Researcher: The target is a PaaI family thioesterase from an Alphaproteobacteria bacterium: MTTAARPAPAGYTAVFGETGFNKYVGPVWQSPDKAEFLFDVGDIHLNGGQALHGGMAMALADIVMGCSVRDALEGATAMTISLNCDLIGPARLGDRIRGEATITRRTRSIVFISCALTVEGKPILTATGIWKILGTE

The starting design is a nanobody: QVQLQESGGGLVQPGGSLRLSCIASGRTDDLSRMGWFRQVPGKERTFVSGINLDFDTTYYVNSVKGRFTISRDRAKNTVYLQMNSLKPEDTAVYYCAARGFLEDWGYWGQGTQVTVSS

Folding the sequences together gives this model.
Amino acid sequence: MTTAARPAPAGYTAVFGETGFNKYVGPVWQSPDKAEFLFDVGDIHLNGGQALHGGMAMALADIVMGCSVRDALEGATAMTISLNCDLIGPARLGDRIRGEATITRRTRSIVFISCALTVEGKPILTATGIWKILGTE
Amino acid sequence: QVQLQESGGGLVQPGGSLRLSCIASGRTDDLSRMGWFRQVPGKERTFVSGINLDFDTTYYVNSVKGRFTISRDRAKNTVYLQMNSLKPEDTAVYYCAARGFLEDWGYWGQGTQVTVSS
Repeated sequence: MTTAARPAPAGYTAVFGETGFNKYVGPVWQSPDKAEFLFDVGDIHLNGGQALHGGMAMALADIVMGCSVRDALEGATAMTISLNCDLIGPARLGDRIRGEATITRRTRSIVFISCALTVEGKPILTATGIWKILGTE
Repeated sequence: QVQLQESGGGLVQPGGSLRLSCIASGRTDDLSRMGWFRQVPGKERTFVSGINLDFDTTYYVNSVKGRFTISRDRAKNTVYLQMNSLKPEDTAVYYCAARGFLEDWGYWGQGTQVTVSS
């Protein structure tokens, strides 16, 4: 279980491409309904204490919220302006992290958004963020 | 204990329109999203469209973007799917579904048939 690569659940797709940071950290899977993100903790994601590195947890929050913003914008691009994370629980090698984000407000050029990450229902991270919609002036 | 009741399915010619409705009743306070799935015989149920119940953010599978519009009436606890420019490949049983934040889609209606044919 914790030592084998898990396949994506049926219908899930990889959130980002196969170059740079995204290729290096491995796939983030998104459900067909766009609501759920999954990520499997591997060896390269651990800190020296054998728990999920806090920086990786924050990167995952950025991916989850950023993809959710892009989904809501139907092709417009957006970039992270602000990300505030509370790291409130551990994750370990082989854990499957589940994430979901909620857009809390959208203006013409700004999206306010929050998210949470869990392992087996237990919270490991909560976050808020601000995204700038590009191409709106 | 949420119950979902769909209506609005039927037979329509290609290029036509239908509007599906889904009334939610029971303990709806914990719901965060409602949406529509569809199922063609012999295949798995697939997502069509969803709406966030707090902030009205809408979601669509690519094959229906620009043709389908999800909306809701908070006072009536009702979600609508306006289906325009219908194609034969839209033929399916359409199910209303609901879920809470970080939960699976756990509440389902009985389904309503949509048939698009000459």

How does it sit?

Modeller: All structures and binding changes here are computed predictions, with no measurement to confirm them. Numbering is sequential along each chain, and swaps always name binder residues.

The binder's CDR3 lies along a target strand, where its Leu102 and Glu103 form backbone hydrogen bonds with target Glu100 and Arg98. Binder Arg33 and Arg99 both form salt bridges to that glutamate, and binder Asp104 pairs with the arginine. In CDR2, Phe55 covers target residues 102 to 104, while the binder's Phe47, Tyr59 and Trp105 meet the target loop spanning Pro32 to Lys34.

Researcher: What does Leu102Gln/Asp104Gln do?

Modeller: It is predicted to bind far more weakly, so the start remains the working design. Leu102 lay against target Gly99 and Glu100, and Asp104 bridged to target Arg98, though near the like-charged Glu36. With two glutamines, no reliable binding arrangement emerges. Losing either the hydrophobic side chain or the charge pair could be responsible.

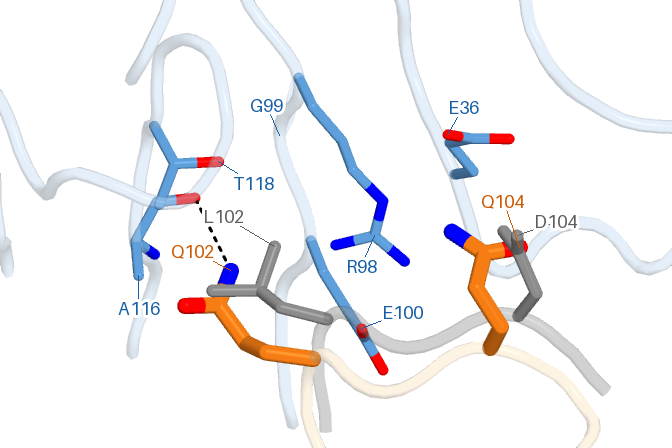
Leu102Gln/Asp104Gln near target Glu36, Arg98 and Glu100, with old side chains gray, new ones orange and target residues blue. Only one of the repeated predictions is pictured each time, with dashes for its possible hydrogen bonds; some don't hold up in repeat predictions, and the text doesn't count them.

Researcher: And Arg99Lys, in CDR3?

Modeller: Predicted binding is tighter, and this becomes the working design. Lysine keeps the salt bridge to target Glu100, adds packing on Ala35 and no longer sits close to the target's positive Arg98. Binder Leu102 also gains contact with target Arg98 and Ala116. The smaller charged group probably keeps the attraction with less repulsion.

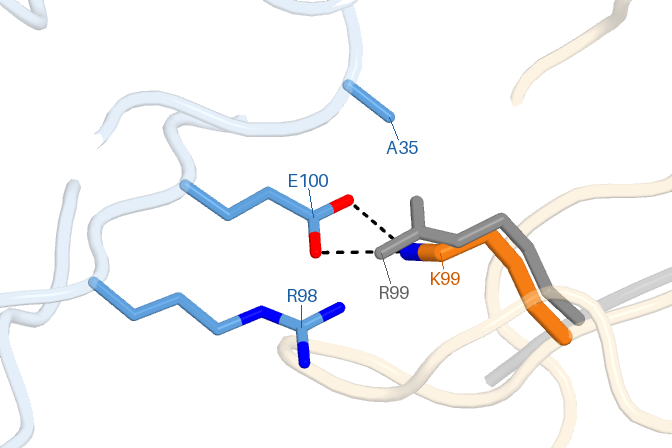
Arg99Lys beside target Ala35, Arg98 and Glu100.

Researcher: What about Arg33Met/Thr57Leu?

Modeller: The pair is predicted to bind much more weakly and is dropped. Arg33, in CDR1, touched target Ala35 and bridged to Glu100, while Thr57, in CDR2, rested on target Ala72. The variant has no dependable placement. Methionine cannot form a salt bridge, but this step cannot separate the two swaps.

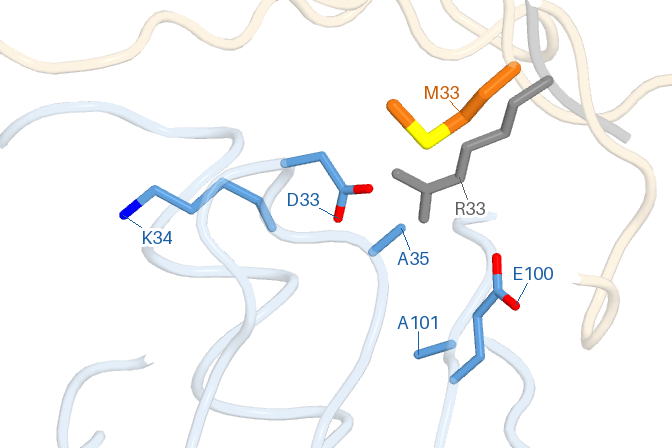
Arg33Met with target Ala35 and Glu100.

Researcher: Then Arg33Val on its own?

Modeller: Again the prediction is far weaker binding, with no trustworthy docked structure, so Arg33 stays. Changing this position alone is enough to do the damage. Valine is short and uncharged, and presumably cannot replace arginine's hold on target Glu100.

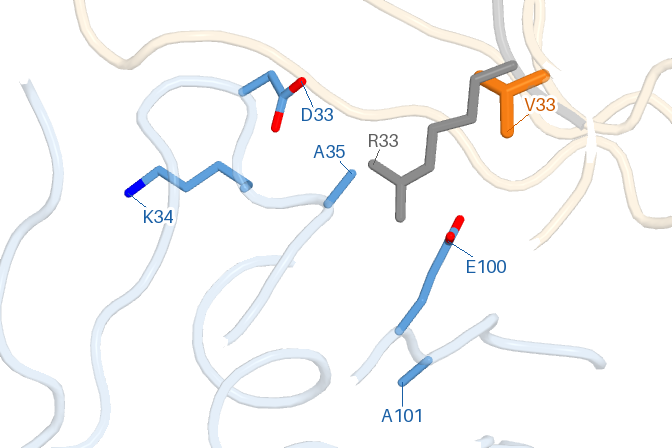
Arg33Val with target Ala35 and Glu100.

Researcher: How does Phe55Val fare in CDR2?

Modeller: It is predicted to bind about as tightly, and the working design is unchanged. Valine touches target Ile103 and Thr104 just as the ring did. Small gains at target Thr102 accompany lost contacts at Ala35 and Arg98. The aromatic ring appears dispensable.

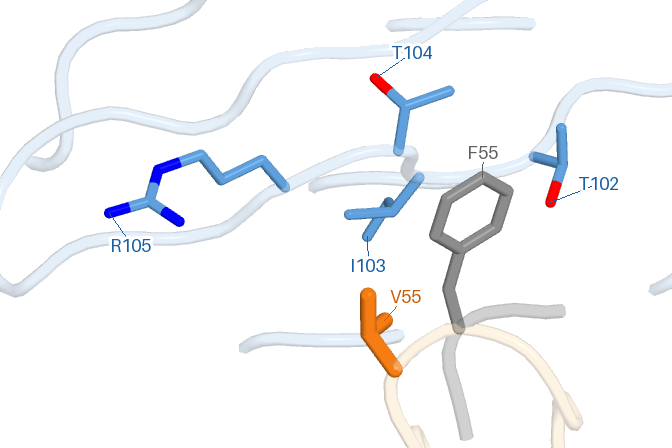
Phe55Val beside target Ile103 and Thr104.

Researcher: And Arg33Ser?

Modeller: That is predicted to bind far more weakly and is set aside. Serine is polar, but too short to stand in for arginine against target Ala35 and Glu100, and the complex again has no convincing arrangement. All three replacements remove the positive charge, which points to the salt bridge.

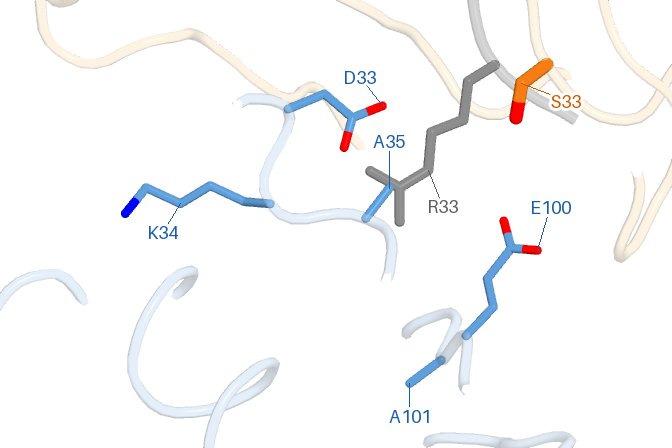
Arg33Ser with target Ala35 and Glu100.

Researcher: What happens with Phe55Leu/Lys99Arg?

Modeller: The combination is expected to bind more weakly and is not kept. Leucine retains contact with target Ile103 and Thr104 and adds Arg105. The restored arginine, however, gives up target Ala35 and approaches Arg98 again, while binder Leu102 loses target Ala116. Since this reverses an earlier gain, position 99 is the likelier cause.

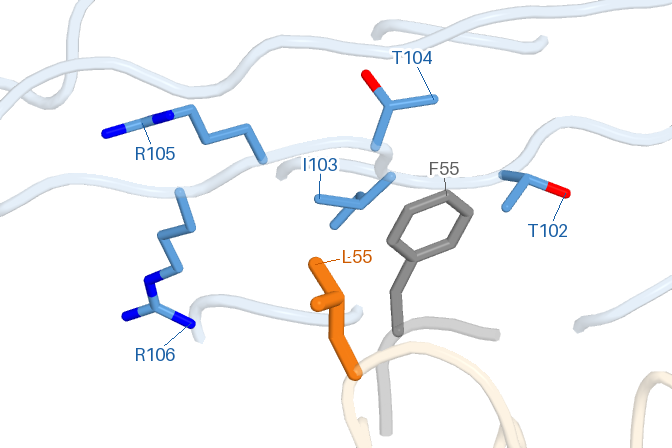
Phe55Leu beside target Ile103, Thr104 and Arg105.

Researcher: What of Asn52Met/Asp54Thr, both in CDR2?

Modeller: This variant is predicted to bind more tightly, and both swaps enter the working design. Asn52 only grazed target Thr102, and Asp54 had no steady partner. Now methionine packs against target Thr102 and Ile103, while threonine touches Thr102 and hydrogen bonds to the Ile103 backbone. Two underused positions engage the strand, though neither can take the credit alone.

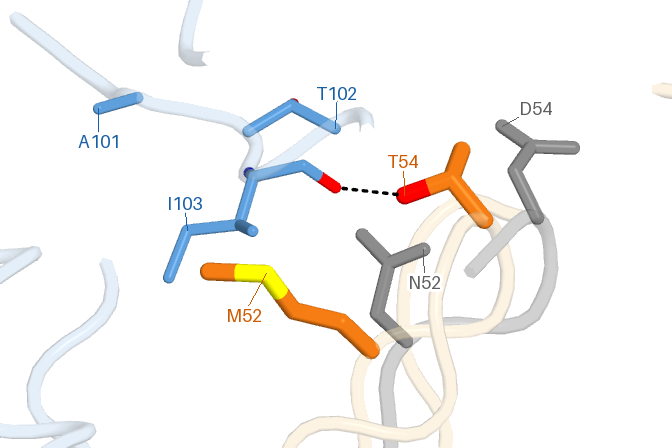
Asn52Met/Asp54Thr with target Ala101, Thr102 and Ile103.

Researcher: And Gly100Glu in the binder's CDR3?

Modeller: Predicted binding is essentially unchanged, so glycine stays. Either residue merely brushes the target's own Glu100. The new side chain probably lies too far out for its charge to matter.

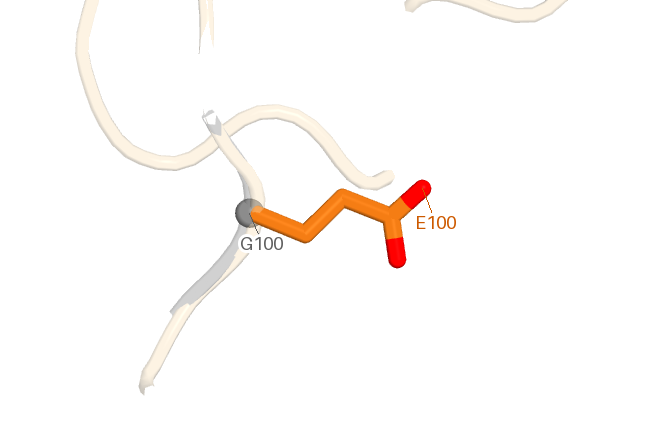
Gly100Glu, with no target residue near enough to be drawn.

Researcher: What does Leu102Lys do?

Modeller: It is predicted to bind much more weakly, and leucine is retained. Leucine fitted against target Arg98, Gly99, Glu100 and Ala116, whereas the lysine variant finds no credible fit. A charge is probably costly in this snug spot, especially a positive one beside the target's arginine.

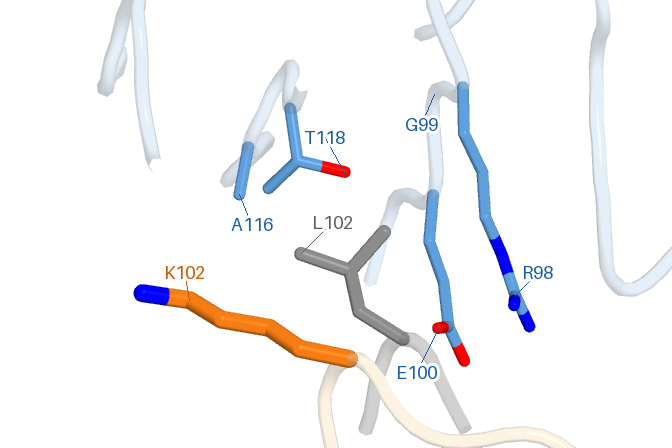
Leu102Lys among target Arg98, Gly99, Glu100 and Ala116.

Researcher: How about Phe55Tyr/Leu102Trp?

Modeller: The prediction is far weaker binding, so neither is adopted. Tyrosine hydrogen bonds to the backbone of target Arg106 but leaves Ile103 and Thr104. Tryptophan makes backbone hydrogen bonds to target Arg98 and Glu100, yet of leucine's four packing partners it keeps only Ala116. Binder Lys99 also ends up near target Arg98. The bulky ring may disturb CDR3, although the tyrosine could contribute too.

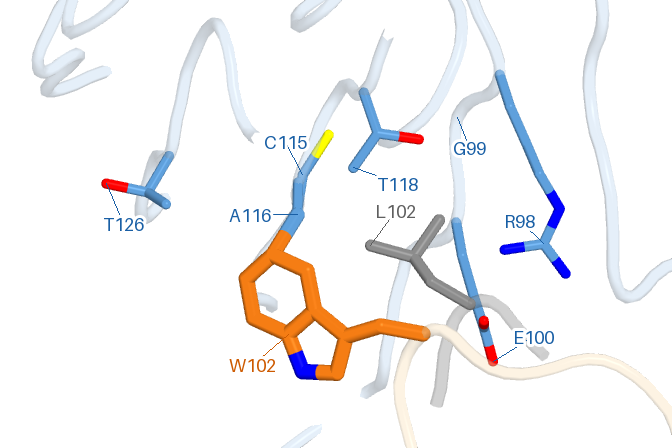
Leu102Trp near target Arg98, Glu100 and Ala116.

Researcher: And Met52Arg?

Modeller: It is expected to bind far more weakly, and methionine stays. Arginine trades the packing on target Thr102 and Ile103 for a hydrogen bond to the Ala101 backbone. Binder Arg33 loses its own bond to that backbone, and binder Thr54 loses its grip on the strand. The two arginines seem to compete for one site.

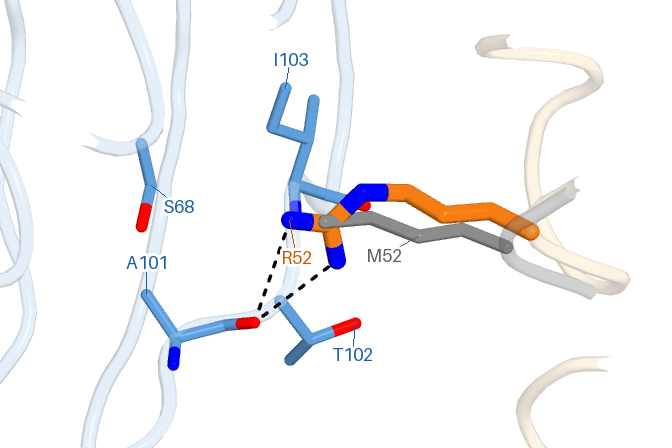
Met52Arg with target Ala101, Thr102 and Ile103.

Researcher: What does Tyr59Trp change in CDR2?

Modeller: It should bind about equally well by prediction, and is not carried forward. Tryptophan keeps the tyrosine's contact with target Lys34, loses Asp71 and gains a hydrogen bond to the Asp33 backbone. That looks like an even exchange.

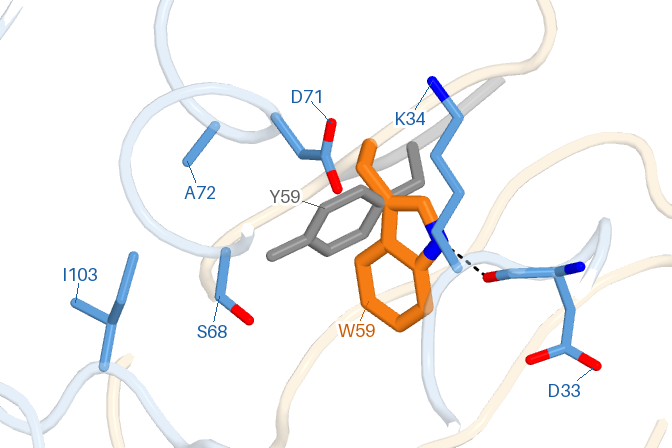
Tyr59Trp near target Asp33, Lys34 and Asp71.

Researcher: And removing a side chain, with Phe55Gly?

Modeller: Predicted binding hardly moves, and the working design keeps phenylalanine. In this design the ring spans target Ile103 to Arg106, while glycine scarcely reaches Ile103. Binder Thr57 picks up contact with that isoleucine, which may compensate. As with valine, the ring's contacts seem to contribute little.

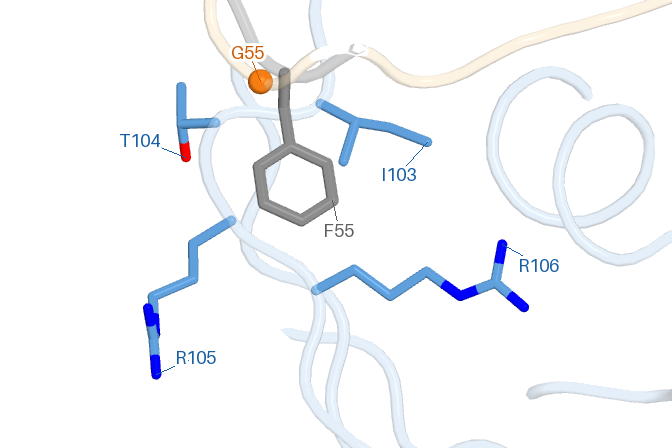
Phe55Gly beside target Ile103, Thr104, Arg105 and Arg106.

Researcher: What about Met52Gln/Thr57Ile?

Modeller: The pair is predicted to bind about the same and is left out. Glutamine packs on target Thr102 and Ile103 as methionine did, and hydrogen bonds to the Ile103 backbone, while binder Thr54 loses that bond. Isoleucine keeps target Ala72 and adds Ile103, which binder Phe55 releases. The contacts mostly change hands.

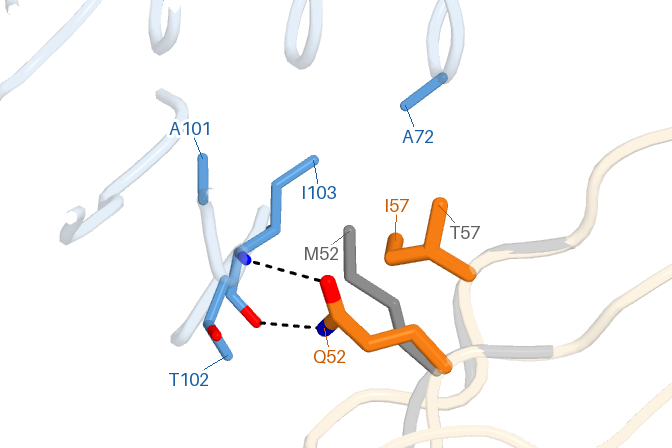
Met52Gln/Thr57Ile with target Ala72, Thr102 and Ile103.

Researcher: How does Leu102Tyr fare?

Modeller: It is predicted to bind much more weakly, so leucine remains. Tyrosine makes backbone hydrogen bonds to the strand but gives up packing on target Arg98 and Gly99. Binder Arg33 loses both its salt bridge to target Glu100 and its bond to Ala101, and binder Lys99 nears target Arg98. A large ring here apparently upsets the surrounding charge pairs.

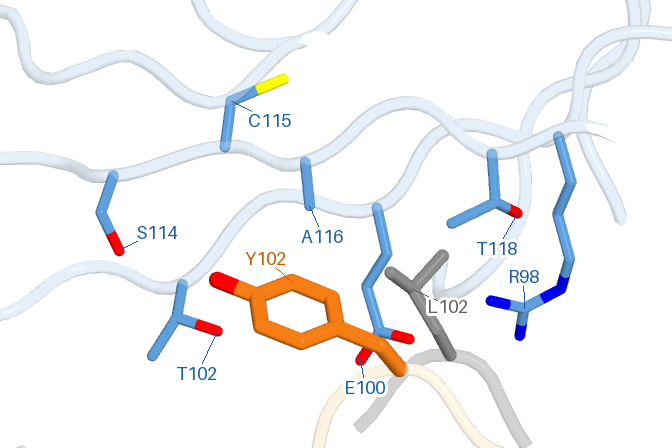
Leu102Tyr near target Arg98, Glu100 and Ala116.

Researcher: And Tyr59Leu?

Modeller: This is predicted to bind more tightly and joins the working design. Leucine touches target Lys34 and Asp71 just as tyrosine did, so its own contacts do not explain the gain. Elsewhere, binder Phe101 adds target Ala101 and Cys115, and binder Thr54 shifts from target Thr102 to Thr104, losing its hydrogen bond. The smaller residue may let the binder settle differently.

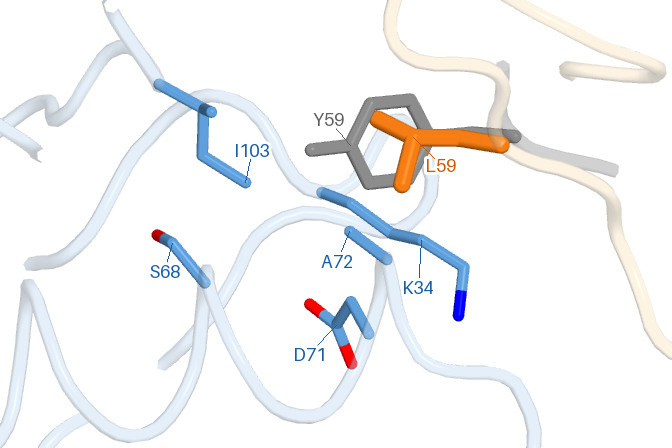
Tyr59Leu near target Lys34 and Asp71.

Researcher: Which design comes out best overall?

Modeller: The one carrying Asn52Met/Asp54Thr/Tyr59Leu/Arg99Lys. It has a confidently modelled interface and is predicted to bind far more tightly than the start. Its sequence is: QVQLQESGGGLVQPGGSLRLSCIASGRTDDLSRMGWFRQVPGKERTFVSGIMLTFDTTLYVNSVKGRFTISRDRAKNTVYLQMNSLKPEDTAVYYCAAKGFLEDWGYWGQGTQVTVSS

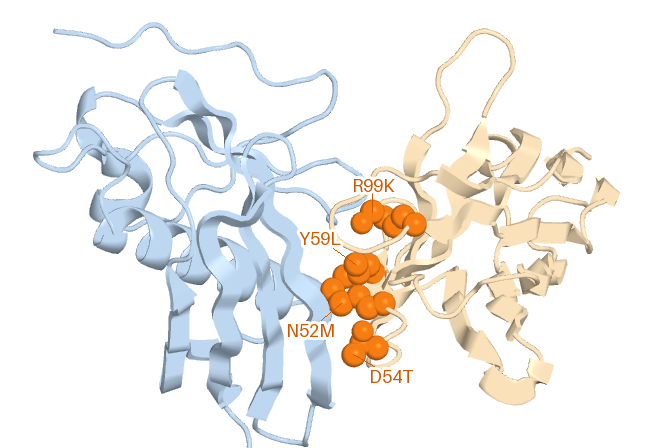
The whole final complex, with the target pale blue, the binder pale orange and side chains that differ from the start as orange spheres.

Researcher: So what does this target want from a binder?

Modeller: The predictions favor two positive charges on target Glu100: arginine at binder position 33, and lysine in preference to arginine at 99, probably because it stays clear of target Arg98. They favor leucine at binder position 102, fitted between that strand and target Ala116. The binder's Phe47, Phe101, Glu103, Asp104 and Trp105 also hold contacts throughout, though none is tested alone.

In CDR2, they favor uncharged side chains that pack along the strand, such as Met52 together with Thr54, and leucine over an aromatic ring at 59. Binder position 55 tolerates smaller residues, and position 100 accepts glutamate without benefit. The things to avoid are an uncharged residue at 33, arginine at 52, and lysine or a bulky ring at 102.